User: The target is a DUF192 domain-containing protein from Advenella.

Target sequence: MTAARVSVPGSAVANVALQIRGHALTAEVADTDPLRASGLMHRRTLAPDHGMLFVFPDDQQRCFWMKNTLIPLSIAFIDKHGTIVALDDMQPLSEASHCSGAQARYALEVNRGWFHRHSIRVGDNIRAVLPDSLPIARDGLPATQQ

Starting antibody Fv, numbered sequentially along each chain: VH: QVQLVQSGAEVKKPGSSVKVSCKASGGTGLKNYVSWVRQAPGQGLEWMGWIYPFGGITNYAQKFQGRVIITADESSNTAYMELNSLKSEDTAVYYCAKEGDNVSRYWPDKYIHGFPIWGQGTMVTVSS VL: DIVLTQTPLSLPVSLGDQASISCRSSQSLVDKLGINLLHWYLQKPGQSPKLLIYKASNRFSGVPDRFSGSGSGTDFTLKISRVEAEDLGVYFCSQSFNANRITFGAGTKLELK

Backbone model:
């Protein structure tokens, strides 16, 4: 099955239901370059138990900053197996670098403190709920074509 | 497309203050950083500071720290620059300039940086 | 602060000439993504500055392709392949590598001989 032959405009946003240590979270899915680039910029609020899941087409160290981002956020960097490899808290509008330190296929942003309040730590697994697999980037090439 | 329109020219005495307005119209309004840049007659460009309008977060060049106050009013899409304790060397054209709205949250990525949008400038003359 | 040194400060040309303007930075302007955070502006007489080139080599929308930018790290160049009358004015480089302390070069005046 060829997963990524079609380019998708950056304006379409879907949601995914996630669970992490038994806690539910609804995340907007940023799975194209325009969606990932915008992220949660310019948003004034993020509902409790809501976030954004950044879905990358490959495994690389990822770095984020809070330029143009008003909501205080926490970030989890997640490998291709759904395992959290790094957690960090981020200050609104800060240009400080927040990097995974390891290869990450995903990043998950939530309201700052959400991971701490739910006792979520590095090594915990993130699971999608129906479908039970994490999303694949819409703008990536299939692995067999690299 | 966003346009920036500034308030008119002003003549001020030394020791006084000036407040220049910069109204954004069209496009995304004031959705991104707004910088103030000045240019003394026959001289180059000098960055004074910026504001991020949502939340009112500011950063000022060290030279102007303590004398400049940059504010924004989101409801009117207007940014303001106030410069206090004016001296004759503050005679200059004052520009507001806006960064683009499409900067990336993460890297590796590419976005436009710099000032794609400028106001028309406001001449401030400080003389006794 | 990051110092940007432009050379020459004045560049007399005839219409149709090639022109080349240098901007050298006191430190590297490459960010963690490998992107050079140096930009070029043109200020025509009596006008506000206008963005020409962003991130060292990218032409801004509506800028003619006779303008090109190149360079990396500390050394940057703006070239005009065939100068036209509308290109006369002062060219500034600017860095946003330190977004909390944005700076400009002193400018290069492109003028007729």
């Amino acid at each position: 099955m060829t997963a990524a032959r079609v380019s998708v405009p950056g304006s379409a946003v879907a949601n995914v239901a996630l669970q992490i240590r038994g806690h539910a979270l609804t995340a907007e899915v940023a799975d194209t370059d325009p969606l990932r680039a915008s992220g949660l910029m310019h948003r004034r609020t993020l509902a409790p138990d809501h976030g954004m899941l950044f879905v990358f087409p490959d495994d690389q160290q990822r770095c984020f900053w809070m330029k143009n981002t008003l909501i205080p956020l926490s970030i989890a960097f997640i490998d291709k197996h759904g395992t959290i490899v790094a957690l960090d808290d981020m200050q609104p509008l800060s240009e400080a670098s927040h990097c995974s330190g390891a290869q990450a296929r995903y990043a998950l942003e939530v309201n700052r403190g959400w991971f701490h309040r739910h006792s979520i730590r590095v090594g915990d697994n993130i699971r999608a709920v129906l479908p039970d697999s994490l999303p694949i980037a819409r703008d990536g090439l299939p692995a067999t074509q690299q | 497309q966003v346009q920036l329109v500034q308030s008119g020219a002003e003549v001020k005495k030394p020791g006084s203050s000036v407040k220049v307005s910069c109204k954004a119209s069209g496009g995304t309004g004031l959705k991104n950083y707004v910088s103030w840049v000045r240019q003394a007659p026959g001289q180059g460009l000098e960055w004074m500071g910026w504001i991020y309008p949502f939340g009112g977060i500011t950063n000022y060049a060290q030279k102007f720290q303590g004398r400049v106050i940059i504010t924004a009013d989101e409801s009117s899409n207007t940014a303001y620059m106030e410069l206090n304790s004016l001296k004759s060397e503050d005679t200059a054209v004052y520009y507001c300039a806006k960064e683009g709205d499409n900067v990336s949250r993460y890297w590796p990525d590419k976005y436009i940086h710099g000032f794609p949008i400028w106001g028309q400038g406001t001449m401030v003359t400080v003389s006794s | 602060d990051i110092v940007l040194t432009q050379t020459p400060l004045s560049l007399p040309v005839s219409l149709g000439d090639q022109a080349s303007i240098s901007c050298r930075s006191s430190q590297s302007l490459v960010d963690k993504l490998g992107i050079n955070l140096l930009h070029w502006y043109l200020q025509k007489p009596g006008q506000s500055p206008k963005l020409l080139i962003y991130k060292a080599s990218n032409r801004f929308s509506g800028v003619p392709d006779r303008f090109s930018g190149s360079g990396s790290g500390t050394d940057f160049t703006l070239k005009i392949s065939r100068v036209e009358a509308e290109d006369l004015g002062v060219y500034f480089c600017s860095q946003s590598f330190n977004a909390n302390r944005i700076t400009f070069g002193a400018g290069t005046k492109l003028e007729l001989k």

Advisor: Every structure and outcome here is a computed prediction, and none rests on a binding measurement.

User: What happens with tyrosine in place of heavy-chain Arg105? This CDR-H3 arginine forms a salt bridge with target Glu109, hydrogen-bonds to Ala37, Trp65 and Thr69, and lies against Met41 and Phe64.

Advisor: The variant ranks far lower than the starting design and cannot be placed reliably on the target. A rigid, uncharged ring probably cannot reproduce arginine's reach or its pairing with Glu109.

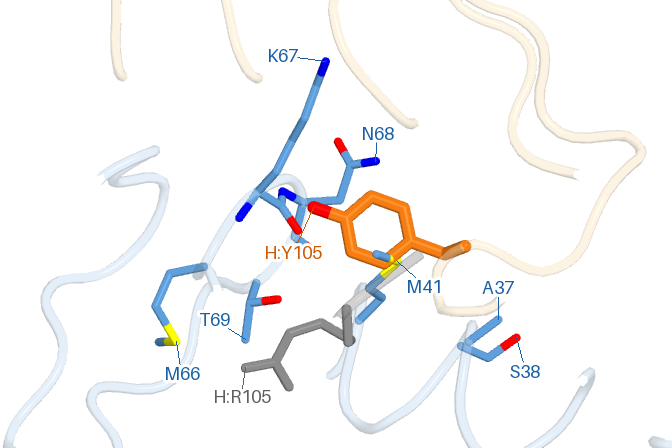
Tyrosine (orange) in place of heavy-chain Arg105 (gray), overlaid on the earlier pose near target Met41 and Thr69 (blue). These views use one predicted model apiece and draw its polar contacts as dashes; the discussion ignores those that don't recur across predictions.

User: And serine in place of that same Arg105?

Advisor: It scores below the start, again with an uncertain pose. Since a small side chain also loses ground, the site likely needs arginine's length and charge.

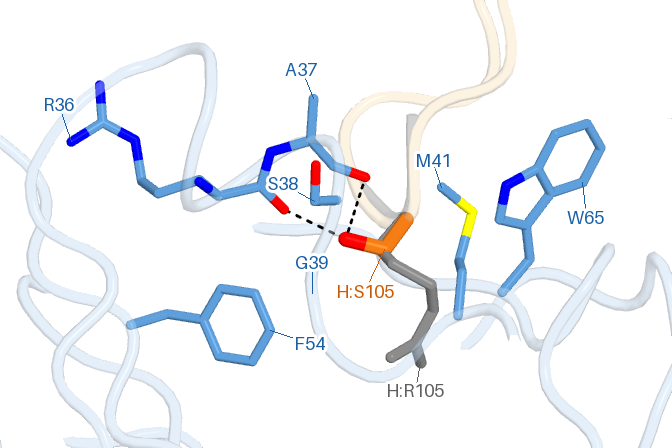
Serine in place of heavy-chain Arg105, with target Ala37, Met41 and Trp65.

User: Heavy-chain Ser104 rests against target Ala37 and makes a backbone hydrogen bond with Trp65. How does aspartate do there?

Advisor: It is predicted to weaken binding, and no dependable pose emerges. A charged group may be hard to accommodate so close to nonpolar Ala37.

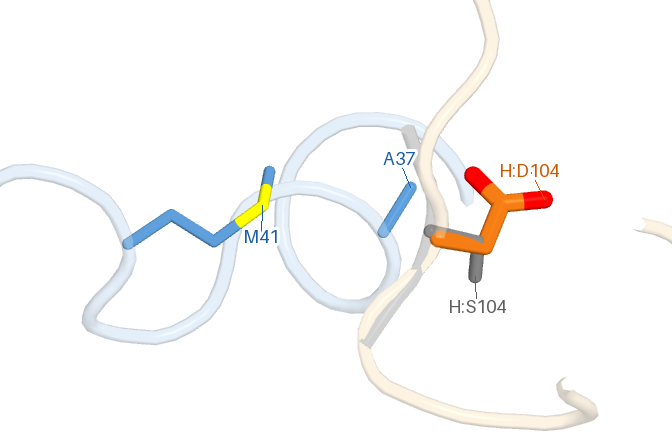
Aspartate in place of heavy-chain Ser104, with target Ala37 and Met41.

User: In heavy-chain CDR-H1, what about tyrosine in place of Asn32 and valine in place of Tyr33? Asn32 hydrogen-bonds to target Asn68, while Tyr33 only grazes Lys67, Asn68, Leu93 and Glu95.

Advisor: The variant ranks level with the start, so neither mutation is kept. Tyr32 leans on target His42 and Asn68, and Val33 just brushes Asn68. The new packing may offset the lost hydrogen bond and a lost salt bridge between heavy-chain Glu74 and target Arg44.

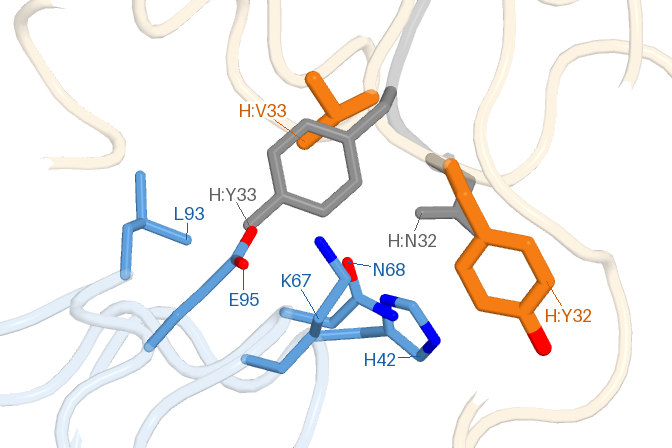
Tyrosine in place of heavy-chain Asn32 and valine in place of Tyr33, with target His42, Asn68 and Glu95.

User: What about lysine in place of that loosely engaged Tyr33, on its own?

Advisor: This ranks far higher and becomes the best design so far. Lys33 forms a salt bridge with target Glu95, which apparently outweighs having the positive target Lys67 nearby. Heavy-chain Asn32 and Tyr52 also gain contacts with target His42.

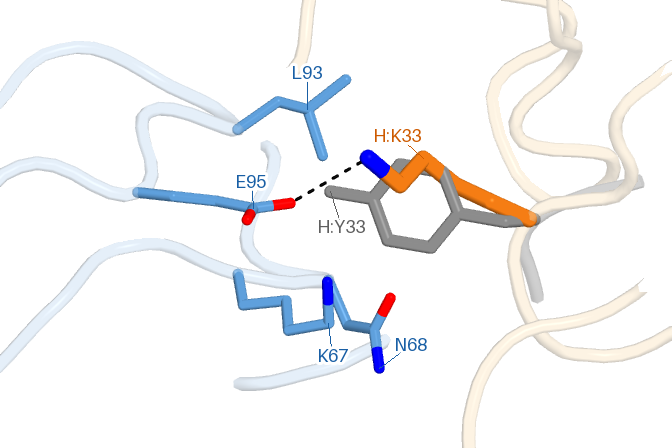
Lysine in place of heavy-chain Tyr33, with target Lys67 and Glu95.

User: Next comes lysine in place of heavy-chain Tyr52, with tryptophan in place of Tyr111. Tyr52, in CDR-H2, hydrogen-bonds to target His42 and the Asn68 backbone and touches Leu70 and Leu93. Tyr111, in CDR-H3, lies against Trp65 and Lys67.

Advisor: The pair scores far below the best design so far and leaves the pose unresolved. Lysine seems a poor substitute for a ring that both covers leucines and offers a hydroxyl, though the bulkier tryptophan could also be responsible.

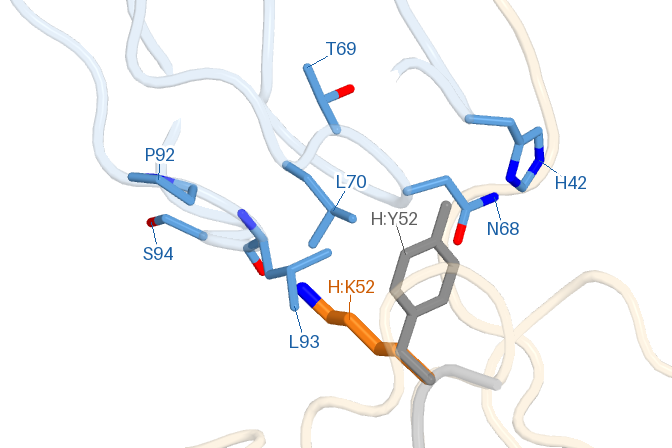
Lysine in place of heavy-chain Tyr52, overlaid on the earlier pose near target His42, Asn68, Leu70 and Leu93.

User: How about serine in place of heavy-chain Gly29 and valine in place of Phe54? Gly29 has no lasting target contact. Phe54, in CDR-H2, now touches target His42, Arg43 and Arg44.

Advisor: Together they are predicted to strengthen binding, and both are carried forward. Ser29 stays clear of the target, while Val54 retains the His42 contact and a backbone hydrogen bond with Arg44. In CDR-H3, Pro108 takes over from Trp107 against target Cys63 and Trp65. A compact residue at 54 may let the loops settle better, but serine could also help by restraining the backbone.

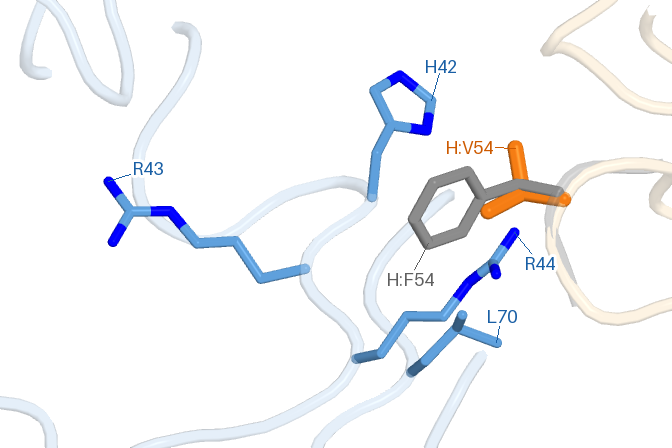
Valine in place of heavy-chain Phe54, with target His42, Arg43 and Arg44.

User: What about methionine in place of that Val54, beside target His42, plus histidine in place of heavy-chain Tyr111, against Trp65 and Lys67?

Advisor: That ranks lower than the best design so far. Met54 reaches more of the target, including Arg43 and Leu70, but heavy-chain Tyr52 no longer rests against His42. His111 keeps Trp65 and loses Lys67. Either loss could account for the drop.

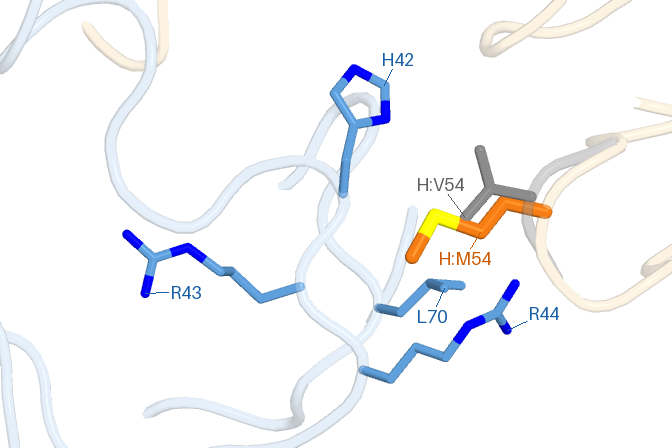
Methionine in place of heavy-chain Val54, with target His42, Arg43, Arg44 and Leu70.

User: Heavy-chain Pro108 sits against target Cys63 and Trp65. What does glutamate do in its place?

Advisor: The prediction is weaker binding. Glu108 makes no sustained contact with the target. The mutation removes a nonpolar contact and probably loosens a loop that proline holds in shape.

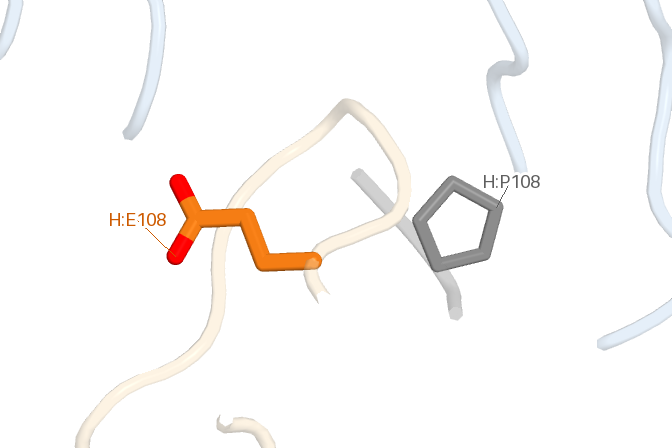
Glutamate in place of heavy-chain Pro108, with the old binder overlaid on the new pose and no target residue close enough to show.

User: And phenylalanine in place of both heavy-chain Pro108 and Tyr106? Tyr106 hydrogen-bonds to target Asp33 and nestles among Arg36, Ala37, Phe56 and Phe64.

Advisor: This variant scores far below the best design so far. Phe106 stays in the aromatic pocket but has no hydroxyl for Asp33, and Phe108 fails to engage the target. Both losses plausibly contribute, though their shares cannot be separated.

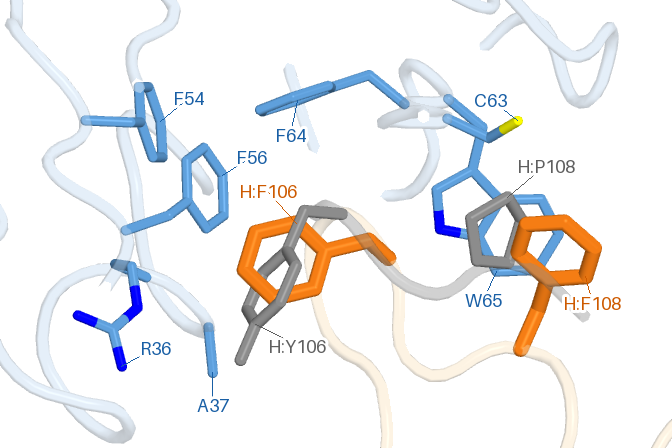
Phenylalanine in place of heavy-chain Tyr106 and Pro108, with target Arg36, Phe56, Phe64 and Trp65.

User: What about isoleucine in place of heavy-chain Val103, which touches target Met41 and Lys67, together with tyrosine in place of Arg105, the partner of Glu109?

Advisor: It ranks far lower, and the pose shifts. Ile103 picks up the contacts Ser104 had, while Tyr105 takes those of Tyr106, including target Asp33 and Phe56. The loop seems to slip by one residue, giving up the Glu109 salt bridge. That fits the earlier results for Arg105, although isoleucine may play a part.

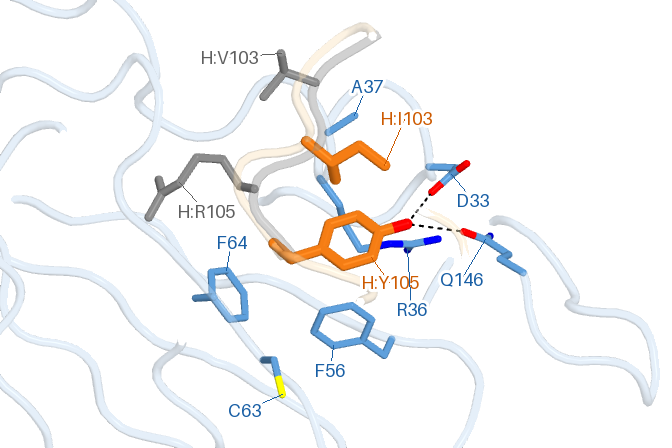
Tyrosine in place of heavy-chain Arg105 and isoleucine in place of Val103, with target Asp33, Ala37, Phe56 and Phe64.

User: Next is leucine in place of heavy-chain Ile57, with aspartate in place of light-chain Leu33. Ile57, in CDR-H2, touches target Leu93; Leu33, in CDR-L1, touches Cys63 and Ser97.

Advisor: These mutations are predicted to weaken binding greatly. Leu57 still meets Leu93. Light-chain Asp33 hydrogen-bonds to Ser97 but loses Cys63, and heavy-chain Tyr52 loses its hydrogen bonds to target His42 and Asn68. A charge on a nonpolar patch may be costly, or Leu57 may disturb Tyr52.

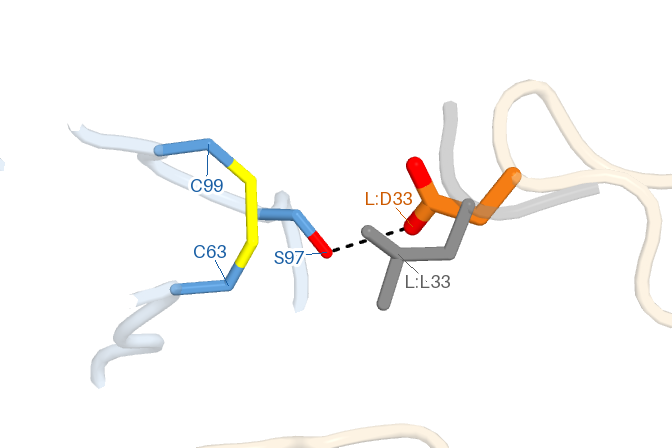
Aspartate in place of light-chain Leu33, with target Cys63, Ser97 and Cys99.

User: Back at heavy-chain Pro108, against target Cys63 and Trp65, how does methionine fare?

Advisor: It scores below the best design so far. Met108 keeps both contacts and adds target Phe64 and Ser97, yet heavy-chain Arg105 and Tyr106 ease away from Ala37. Every replacement tried here ranks lower, which suggests that proline's hold on loop shape matters more than extra contact.

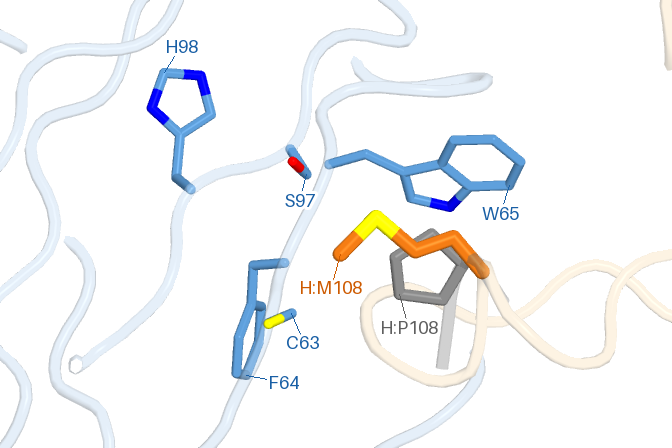
Methionine in place of heavy-chain Pro108, with target Cys63, Phe64, Trp65 and Ser97.

User: Heavy-chain Gly55, in CDR-H2, only skims target Leu70. What about glutamate in its place?

Advisor: The variant ranks lower. Glu55 touches Leu70 and hydrogen-bonds to target His42, but heavy-chain Lys31 and Tyr52 lose their hold on that histidine. The new bond appears to displace more useful ones, and the turn may also prefer glycine's flexibility.

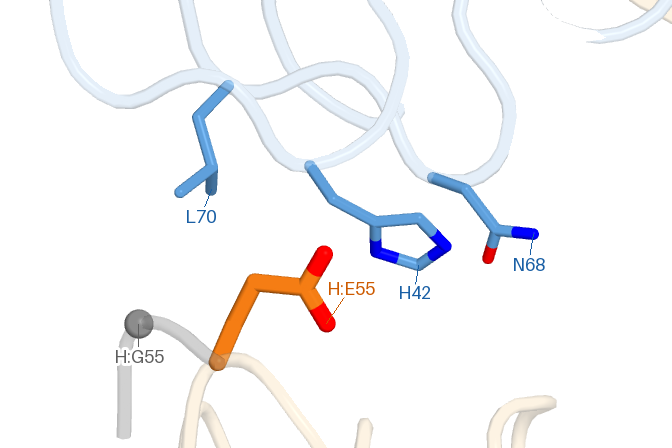
Glutamate in place of heavy-chain Gly55, with target His42, Asn68 and Leu70.

User: What about methionine in place of heavy-chain Val54, beside target His42, this time with glycine in place of light-chain Ala99? That CDR-L3 alanine touches Glu95.

Advisor: Predicted binding weakens. Met54 makes the same contacts as valine, while Gly99 hardly reaches Glu95. Both variants carrying Met54 rank lower, which casts suspicion on it, but each includes another mutation that loses contact.

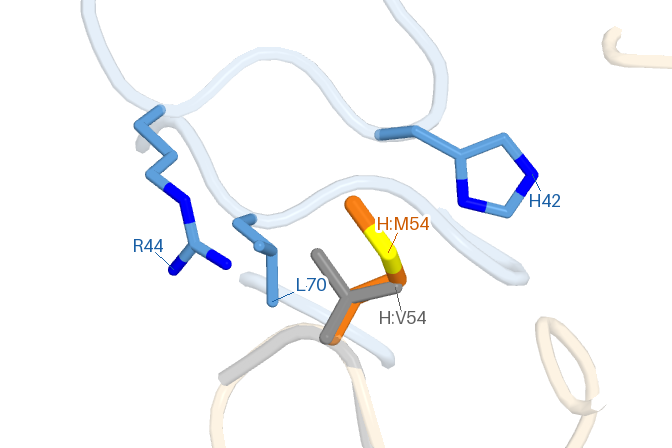
Methionine in place of heavy-chain Val54, with target His42, Arg44 and Leu70.

User: In heavy-chain CDR-H3, how about serine in place of Gly100 and aspartate in place of Trp107? Gly100 has no regular target contact, and Trp107 now just brushes target Gln60, Arg62 and Cys63.

Advisor: The pair scores above the best design so far, and both mutations are kept. Ser100 stays off the target. Asp107 restores the backbone hydrogen bond with Cys63 that the starting design had, and heavy-chain Asn32 regains its bond to target His42. Shedding an underused bulky ring may help the loop seat itself, or serine may steady it.

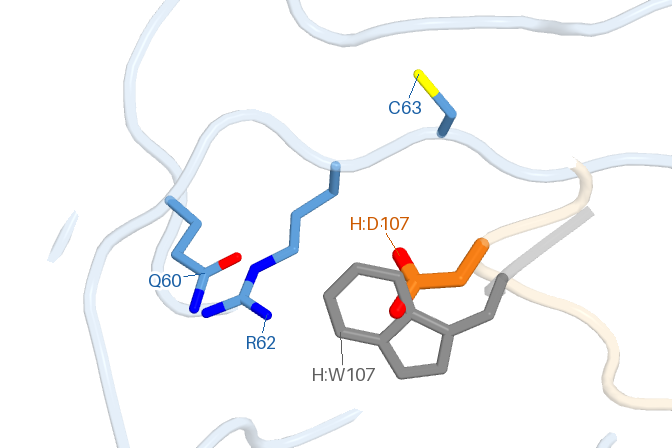
Aspartate in place of heavy-chain Trp107, with target Gln60, Arg62 and Cys63.

User: And valine in place of heavy-chain Ile57, which touches target Leu93, with tyrosine in place of CDR-H3 His113, which touches Trp65?

Advisor: The ranking is essentially unchanged, so neither is adopted. Each new residue keeps its predecessor's contact, suggesting that these positions tolerate similar side chains.

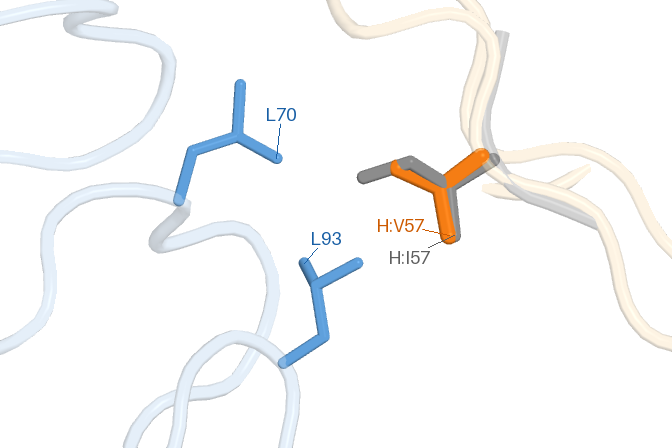
Valine in place of heavy-chain Ile57, with target Leu70 and Leu93.

User: Which design is best overall, and what does this target want from a binder?

Advisor: The best carries Ser29, Lys33, Val54, Ser100 and Asp107, all heavy-chain mutations. It ranks far higher than the start and has a confidently predicted interface.

Final sequence: VH: QVQLVQSGAEVKKPGSSVKVSCKASGGTSLKNKVSWVRQAPGQGLEWMGWIYPVGGITNYAQKFQGRVIITADESSNTAYMELNSLKSEDTAVYYCAKESDNVSRYDPDKYIHGFPIWGQGTMVTVSS VL: DIVLTQTPLSLPVSLGDQASISCRSSQSLVDKLGINLLHWYLQKPGQSPKLLIYKASNRFSGVPDRFSGSGSGTDFTLKISRVEAEDLGVYFCSQSFNANRITFGAGTKLELK

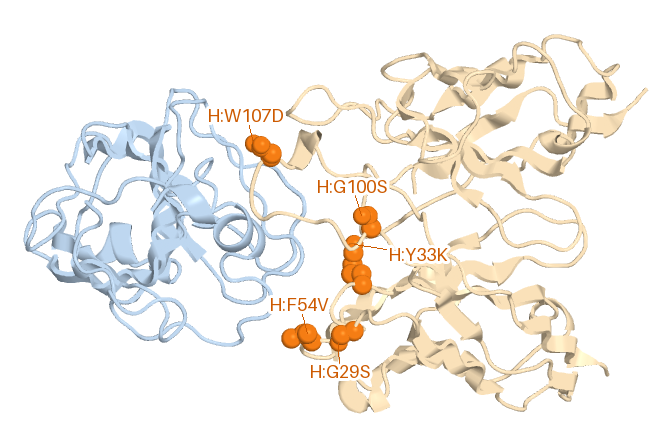
The whole final complex, with the target pale blue, the binder pale orange and side chains that differ from the start as orange spheres.

The predictions favor an interface centered on heavy-chain CDR-H3. It needs small, uncharged Ser104 beside target Ala37, long, positive Arg105 reaching Glu109, and aromatic Tyr106 against Phe56 and Phe64, probably with its hydroxyl on Asp33. Pro108 suits Cys63 and Trp65, where the loop also makes backbone hydrogen bonds.

Around that core, they favor heavy-chain Lys33 opposite target Glu95, the only gain traced to a single mutation, and heavy-chain Tyr52 spanning target His42, Asn68, Leu70 and Leu93. Compact Val54 and Asp107 look suitable, though each arrives alongside a serine. Heavy-chain 57 accepts a branched nonpolar residue, and 113 an aromatic one.

They argue against replacing heavy-chain Arg105 or Pro108, putting acids at heavy-chain 55 or 104 and possibly light-chain 33, and adding contacts that pull Tyr52 away from target His42.